The target is a BlaI/MecI/CopY family transcriptional regulator from Gammaproteobacteria.

Target sequence: MQLTNPELEILKLLWKEQPLTAKEIHTQLSGTVNWSYSSTRKTLERMGEKKLVSISLQENKNIYATKVSKVATLAKFAQDFAKRVLEIDGPIPAAMFTGSQILEKEEVEELEQLLNNAKRKKQSQ

Starting nanobody, numbered sequentially along the chain: QVQLQESGGGLVQAGGSLRLSCAVSGISVRSSTMYWYRQAPGKQRELVAIITMNGRAVYADSAKGRFTISRDNTKNTVYLQMDNLKPEDTAVYYCNAAYLQEDYWGQGTQVTVSS

Predicted starting complex, target first:
Amino acid sequence: MQLTNPELEILKLLWKEQPLTAKEIHTQLSGTVNWSYSSTRKTLERMGEKKLVSISLQENKNIYATKVSKVATLAKFAQDFAKRVLEIDGPIPAAMFTGSQILEKEEVEELEQLLNNAKRKKQSQ
Amino acid sequence: QVQLQESGGGLVQAGGSLRLSCAVSGISVRSSTMYWYRQAPGKQRELVAIITMNGRAVYADSAKGRFTISRDNTKNTVYLQMDNLKPEDTAVYYCNAAYLQEDYWGQGTQVTVSS
């Protein structure tokens, strides 16, 4: 899965607070990214096409919620980075995530379970 | 493998109530956005309710004030409480999960509301 930086920022926002309108998303991103409202709307449209978010109509406004789980997405992103960039063939230590400002303790534990399941499947083959 | 299994449908008189359940395996409902859809005969499938990973609920206009979506993370199950049912609510109700850019659907459960 390839995420652009803007797409990841929108996902991180939605994982904390969803559903949101495009205007709410844009307003909350203004301190993080420097882009126009139309750029926010175009990014959200593309994320819908990529099945990263769901788009629903409420009170004549589009509302957005994530279609991808936080922990599973972050695990896959970390695995792809470790494999493709760092060329690590072994397991990714959970300690890599302990300093995170976006993962809670229970989420780190769930991430460890996902990474252990991938290791267990690889070993059984 | 991800599996969703709806239950709790049936025949009910108008004004009555039903509680639908969606038992989920293979993914955690806590970390997923979960949906209820319905499809009446001759109509397109329509959204009924969403429960987000944060536990916030969103409802279609047709469901507001009558339906309540909830979840039990310990049982990995999503519920749809349907009150004050109308004949127009007659449909097959589907549970849906979005996970890793994939959509997963249950088989559906029939709800029939007689006048």
């Amino acid at each position: 899965m390839q995420l652009t930086n803007p797409e990841l920022e929108i996902l991180k926002l939605l994982w904390k607070e969803q559903p949101l309108t495009a205007k709410e998303i844009h307003t909350q991103l203004s301190g993080t990214v420097n882009w126009s409202y139309s750029s926010t709307r175009k990014t959200l449209e593309r994320m819908g096409e990529k099945k990263l978010v769901s788009i629903s109509l409420q009170e004549n406004k589009n509302i957005y919620a994530t279609k991808v789980s936080k922990v599973a997405t972050l695990a896959k992103f970390a695995q792809d980075f470790a494999k493709r960039v760092l060329e690590i063939d072994g397991p990714i230590p959970a300690a890599m995530f302990t300093g995170s400002q976006i993962l809670e303790k229970e989420e780190v534990e769930e991430l460890e379970q996902l990474l252990n399941n991938a290791k267990r499947k690889k070993q059984s083959q | 493998q991800v599996q969703l299994q709806e239950s709790g449908g049936g025949l009910v008189q108008a004004g009555g109530s039903l509680r639908l359940s969606c038992a989920v395996s293979g993914i955690s409902v806590r970390s997923s956005t979960m949906y209820w859809y319905r499809q009446a005969p001759g109509k397109q499938r329509e959204l009924v309710a969403i429960i987000t990973m944060n536990g916030r609920a969103v409802y279609a206009d047709s469901a507001k004030g009558r339906f309540t979506i909830s979840r039990d993370n310990t049982k990995n199950t999503v519920y749809l409480q349907m009150d004050n049912l109308k004949p127009e609510d007659t449909a097959v109700y589907y549970c849906n999960a979005a996970y890793l850019q994939e959509d997963y659907w249950g088989q559906g459960t029939q709800v029939t509301v007689s006048s």

All structures, and every verdict on whether a mutation strengthens, weakens or preserves binding, are computed rather than measured.

Round 1 makes Y35M in the starting nanobody, our initial template, where Tyr35 of CDR1 hydrogen-bonds to the target's Ser54. The mutation is predicted to leave a poorer binder. The variant cannot be placed reliably, but methionine lacks both the hydroxyl and the ring, and either could matter.

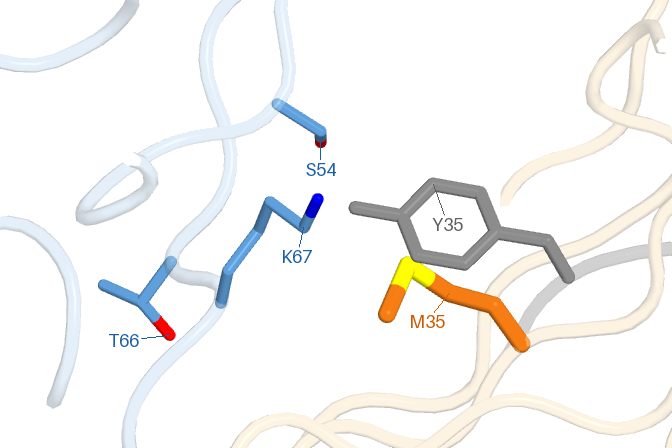
Y35M beside target Ser54, Thr66 and Lys67, with the old side chain gray, the new one orange and target residues blue. In every panel, a dashed line is a polar contact in that particular model; only those that persist from model to model count as bonds in the text.

Round 2 tries N54S+Y99I+L100A. Binder Asn54 bonds to the backbone of target Lys16. In CDR3, Tyr99 pairs backbones with target Lys67 and rests on Ser69 and Ala72, and Leu100 also touches target Ala72. Predicted affinity goes down. With no dependable complex to inspect, the loss cannot be assigned to one mutation.

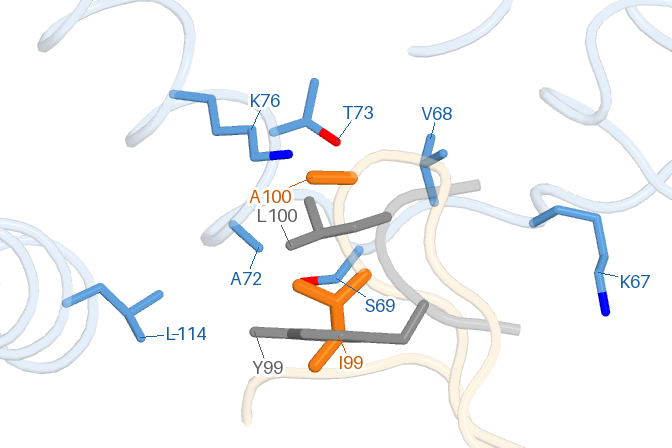
Y99I+L100A near target Lys67, Ser69 and Ala72.

Round 3, S28T+Y99W+L100M, changes the same CDR3 pair along with Ser28, which grazes target Glu110. The variant is expected to roughly preserve affinity, so the template stays. Thr28 remains peripheral, Trp99 lies against target Ala72 and Leu114, and Met100 gains packing and a backbone bond with target Lys76. These gains may be cancelled by losses, since the backbone pairing with target Lys67 disappears and binder Gln101 leaves target Lys51 and Val68.

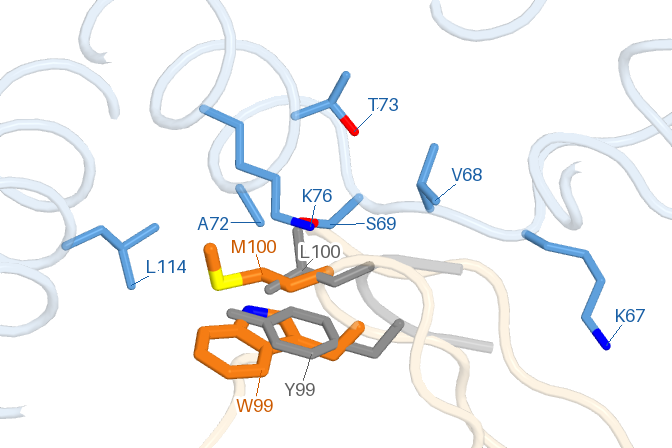
Y99W+L100M with target Ala72, Lys76 and Leu114.

Round 4 is Y35L+T52S+Y59S. Besides Tyr35, it replaces Thr52, which sits against target Gln18, and Tyr59, which brushes target Gln58. This variant is modelled to bind worse than the template. Its geometry is uncertain, though a second setback without Tyr35 suggests that an aliphatic residue suits this polar spot poorly.

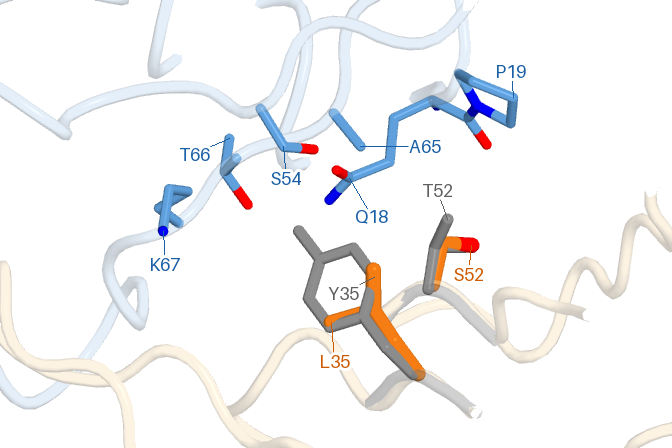
Y35L+T52S laid onto the template's pose, near target Gln18 and Ser54.

Round 5 makes R56Y in CDR2, where Arg56 only skims target Glu17, Gln18 and Pro19. The complex is predicted to be about equally stable, and the mutation is not kept. The tyrosine's contacts are unresolved, but the arginine apparently contributes little in this template.

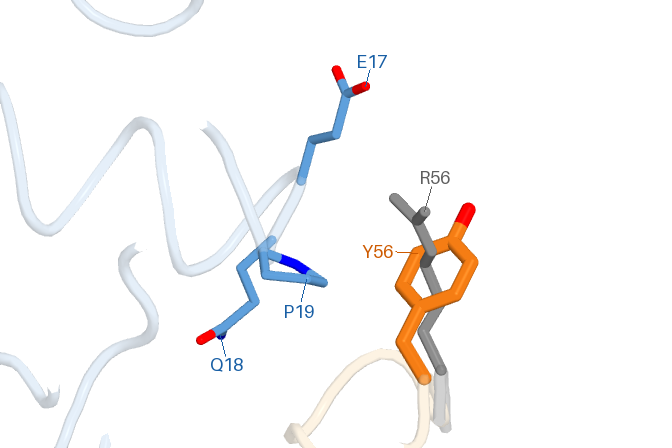
R56Y beside target Glu17, Gln18 and Pro19.

Round 6 combines T52G+M53E+Y99W. On the target, Gln18 supports binder Thr52, Trp15 supports binder Met53, and Lys67, Ser69 and Ala72 hold binder Tyr99. The prediction is a far better binder, which becomes the template.

Gly52 hardly reaches target Gln18, while Glu53 lies on target Ser69 and bonds to the Lys70 backbone, despite the like charge of target Glu107 nearby. Trp99 pairs backbones with target Ser69 and extends its packing to Leu114. Binder Ser31, Asn54 and Arg56 gain hydrogen bonds to target Ser69, Gln18 and Glu17, respectively, although Gln101 loses target Val68. Perhaps glycine lets CDR2 settle closer while the indole covers more hydrophobic surface, but this round cannot divide the credit.

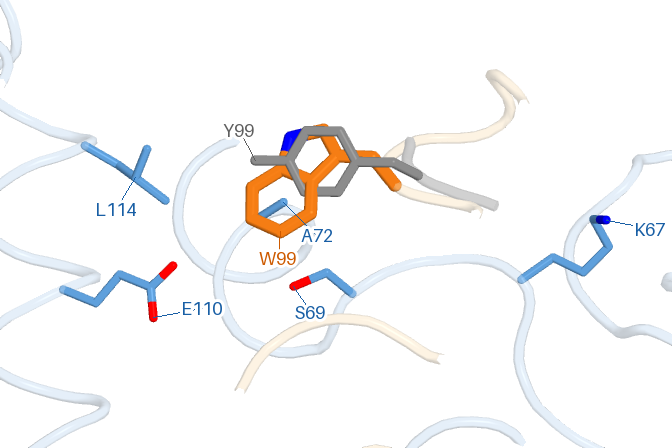
Y99W among target Ser69, Ala72 and Leu114.

Round 7, W99Y, reverts only the tryptophan that spans target Ser69, Ala72 and Leu114. Computed affinity falls. Tyrosine retains just the contact with target Ala72, so the larger ring probably helps through its reach and by seating the backbone. Its value may depend on context, since the round 3 combination brought no net gain.

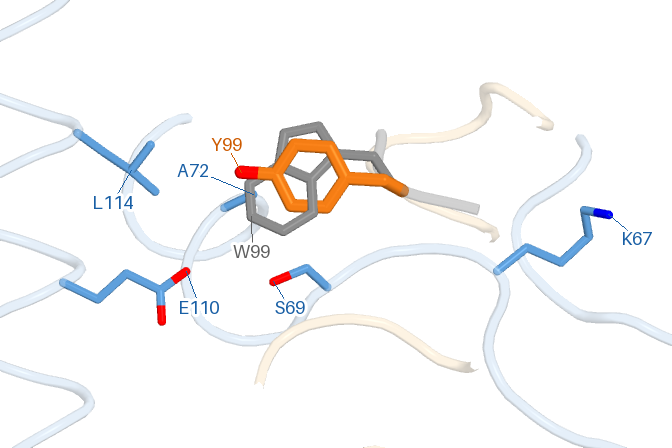
W99Y among target Ser69, Ala72 and Leu114.

Round 8 tries R30V+L100A+Q101R. Arg30 leans on target Glu106, and Leu100 on target Met1 and Ala72. Gln101 touches target Met1 and Leu52 and bonds to the Lys50 backbone. The variant is predicted to lower affinity sharply, and it yields no trustworthy pose. Shorter side chains may give up packing, and arginine may fit badly near the target's lysines.

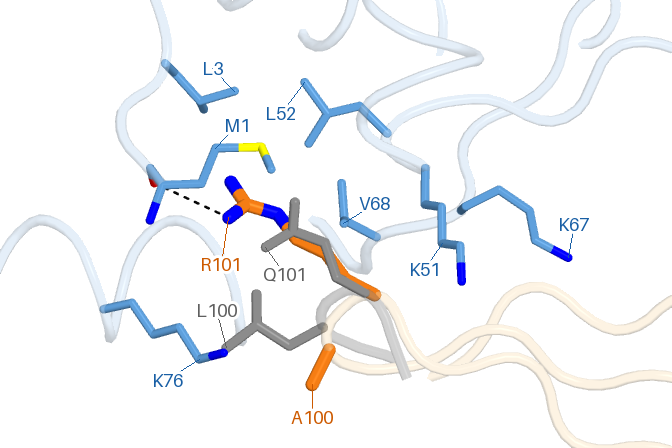
L100A+Q101R near target Met1, Lys51 and Leu52.

Round 9, R30M, changes that arginine on target Glu106 by itself. The variant is expected to bind worse than the template. Met30 only grazes target Glu106 and Glu110, and Trp99 loses its backbone bond to target Ser69, although Ile50 gains target Ala65. This acidic helix likely prefers a positive partner.

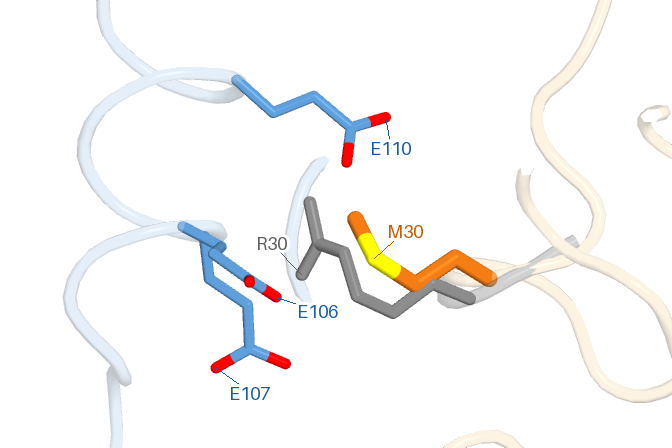
R30M facing target Glu106, Glu107 and Glu110.

Round 10 is S28G+N54D+Y59W. Ser28 lies at the edge of target Glu110, Asn54 bonds to the backbone of target Lys16 and Gln18, and the Tyr59 backbone bonds to target Gln58. The modelled complex is far less stable, with no clear arrangement. One plausible cause is that aspartate cannot donate hydrogen bonds to backbone carbonyls as asparagine can.

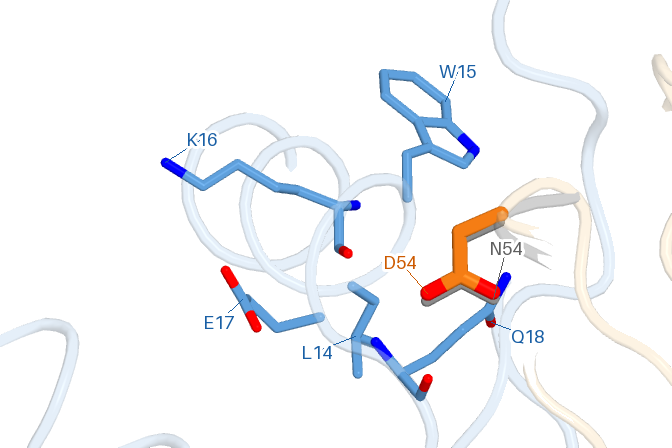
N54D laid onto the template's pose, beside target Lys16, Glu17 and Gln18.

Round 11, S31T, adds a methyl group to a serine that touches target Val71 and bonds to Ser69 and Glu110. It is predicted to leave a far poorer binder. Thr31 keeps all those contacts, and binder Tyr35, Ile50 and Glu53 even gain packing, while Trp99 loses its backbone bond to target Ser69. Crowding is possible, but the contacts do not explain so large a drop.

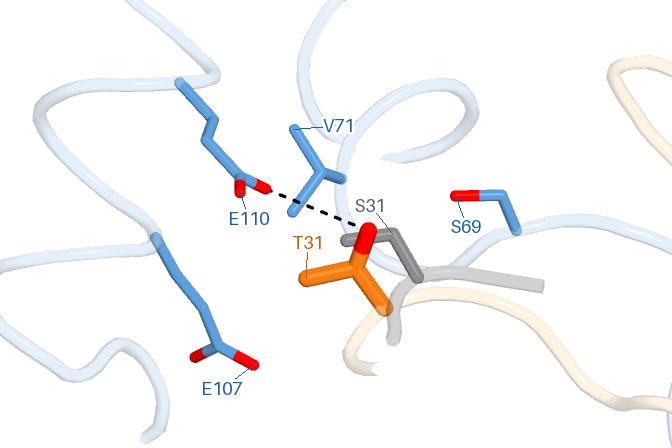
S31T with target Ser69, Val71 and Glu110.

Round 12 makes Y59R, at a residue whose backbone bonds to target Gln58. Predicted affinity is essentially flat, and the template keeps tyrosine. Arginine makes the same bond, presumably because a main-chain contact asks little of the side chain.

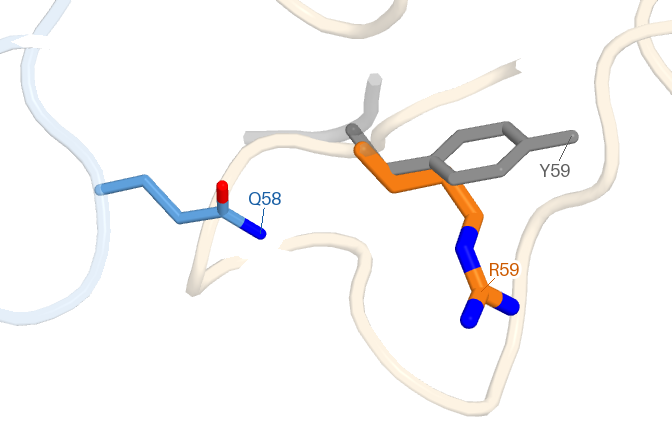
Y59R beside target Gln58.

Round 13, E53V, replaces the glutamate that contacts target Ser69 and the Lys70 backbone, close to Glu107. The variant is computed to lose a great deal of affinity. It cannot be positioned with confidence, but valine's side chain cannot hydrogen-bond, which probably outweighs any relief from charge repulsion.

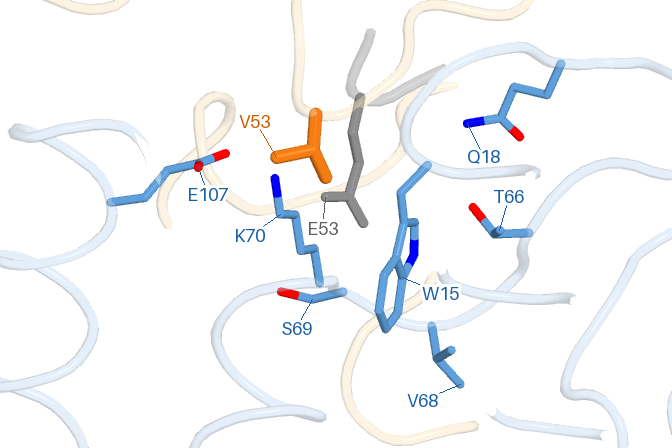
E53V near target Ser69, Lys70 and Glu107.

Round 14, I50T+E53Q+V58Q, changes that glutamate together with Ile50, which lightly touches target Ser54, Ser56 and Ala65, and Val58, which rests on target Pro19 and Ile63. The variant is predicted to bind far worse than the template, and its pose is unsettled. Glutamine may be a poor substitute for the carboxylate, or the cost may come from making two hydrophobic residues polar.

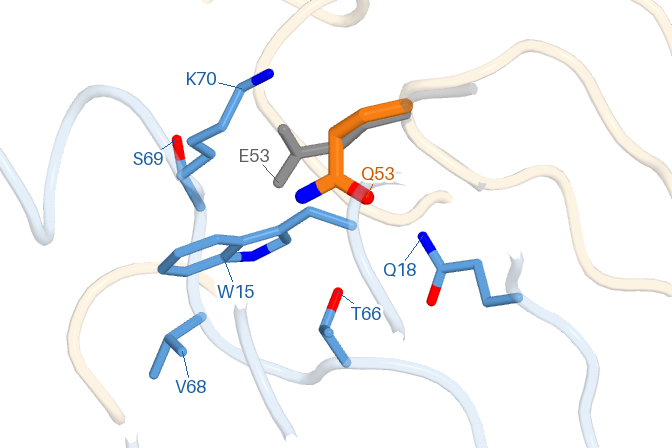
E53Q laid onto the template's pose, near target Trp15, Ser69 and Lys70.

Round 15 tries T33S+N54E+N96S. Thr33 bonds to target Thr66, Asn54 holds the target backbone at Lys16 and Gln18, and Asn96 has no steady partner. The complex is expected to be far less stable. No reliable structure emerges, but as in round 10, an acid replaces a hydrogen-bond donor near target Glu17, making binder position 54 a reasonable suspect.

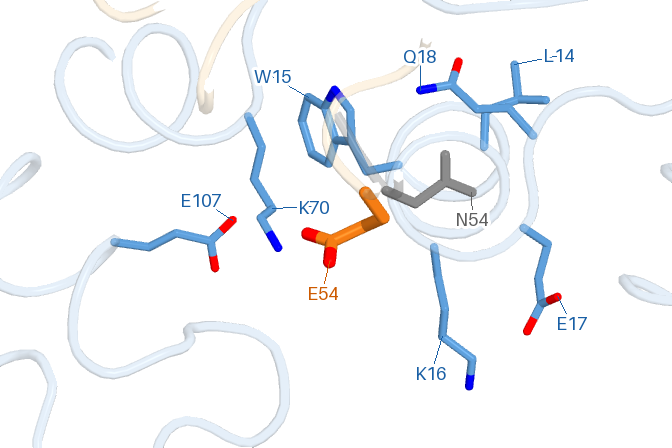
N54E laid onto the template's pose, beside target Lys16, Glu17 and Gln18.

Round 16 makes E102G, at a CDR3 residue with no persistent target contact. The prediction is a better binder, and it becomes the template. Gly102 makes no lasting contact either. Elsewhere, Thr33 trades its bond with the target's Thr66 backbone for one with Gln18, Tyr35 and Ile50 gain packing on target Lys67 and Ala65, respectively, and Leu100 leaves target Met1. The benefit appears indirect, perhaps because glycine lets the loop relax.

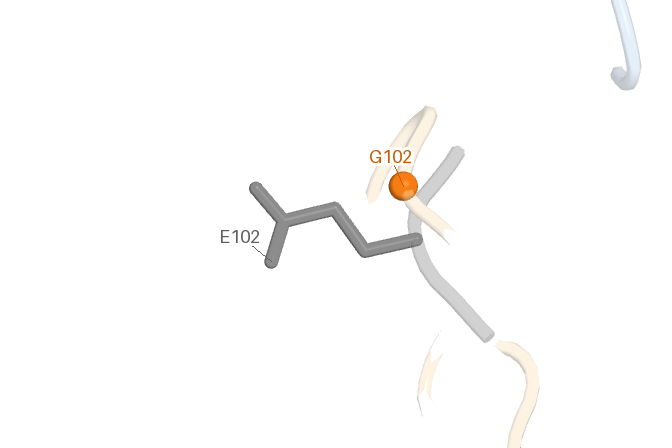
E102G, with no target residue close enough to be drawn.

The best design is therefore T52G+M53E+Y99W+E102G, predicted to bind far better than the start, with moderate confidence in its modelled interface.

Final sequence: QVQLQESGGGLVQAGGSLRLSCAVSGISVRSSTMYWYRQAPGKQRELVAIIGENGRAVYADSAKGRFTISRDNTKNTVYLQMDNLKPEDTAVYYCNAAWLQGDYWGQGTQVTVSS

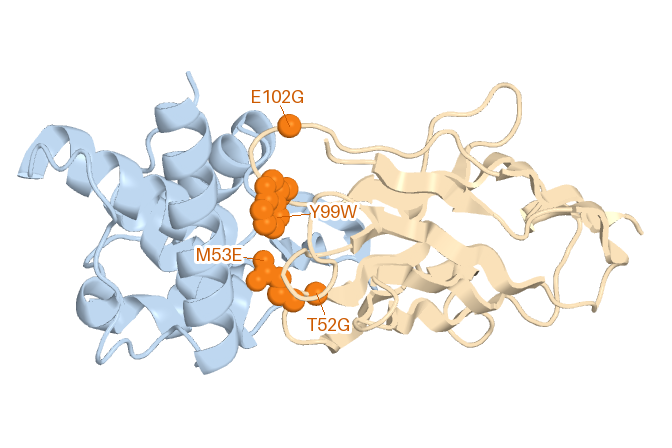
The whole final complex, with the target pale blue, the binder pale orange and side chains that differ from the start as orange spheres.

The predictions favor a binder that grips the target from Thr66 to Ala72, with several hydrogen bonds to its backbone. Single mutations support four binder residues: a broad aromatic Trp99 reaching target Leu114, a hydrogen-bond-accepting Glu53 at target Lys70, a small Ser31 beside target Val71, and a positive Arg30, which ends up salt-bridged to target Glu106. They also favor Tyr35 at target Ser54 and a flexible Gly102 away from the contact surface.

Combined mutations argue more tentatively for a small Gly52, a donor such as Asn54, hydrophobic Ile50, Val58 and Leu100, and a neutral Gln101, while position 59 tolerates arginine on its own. In the binder, the predictions advise against aliphatic residues at 35, valine at 53, extra bulk at 31, loss of the charge at 30 and, less certainly, acids at 54.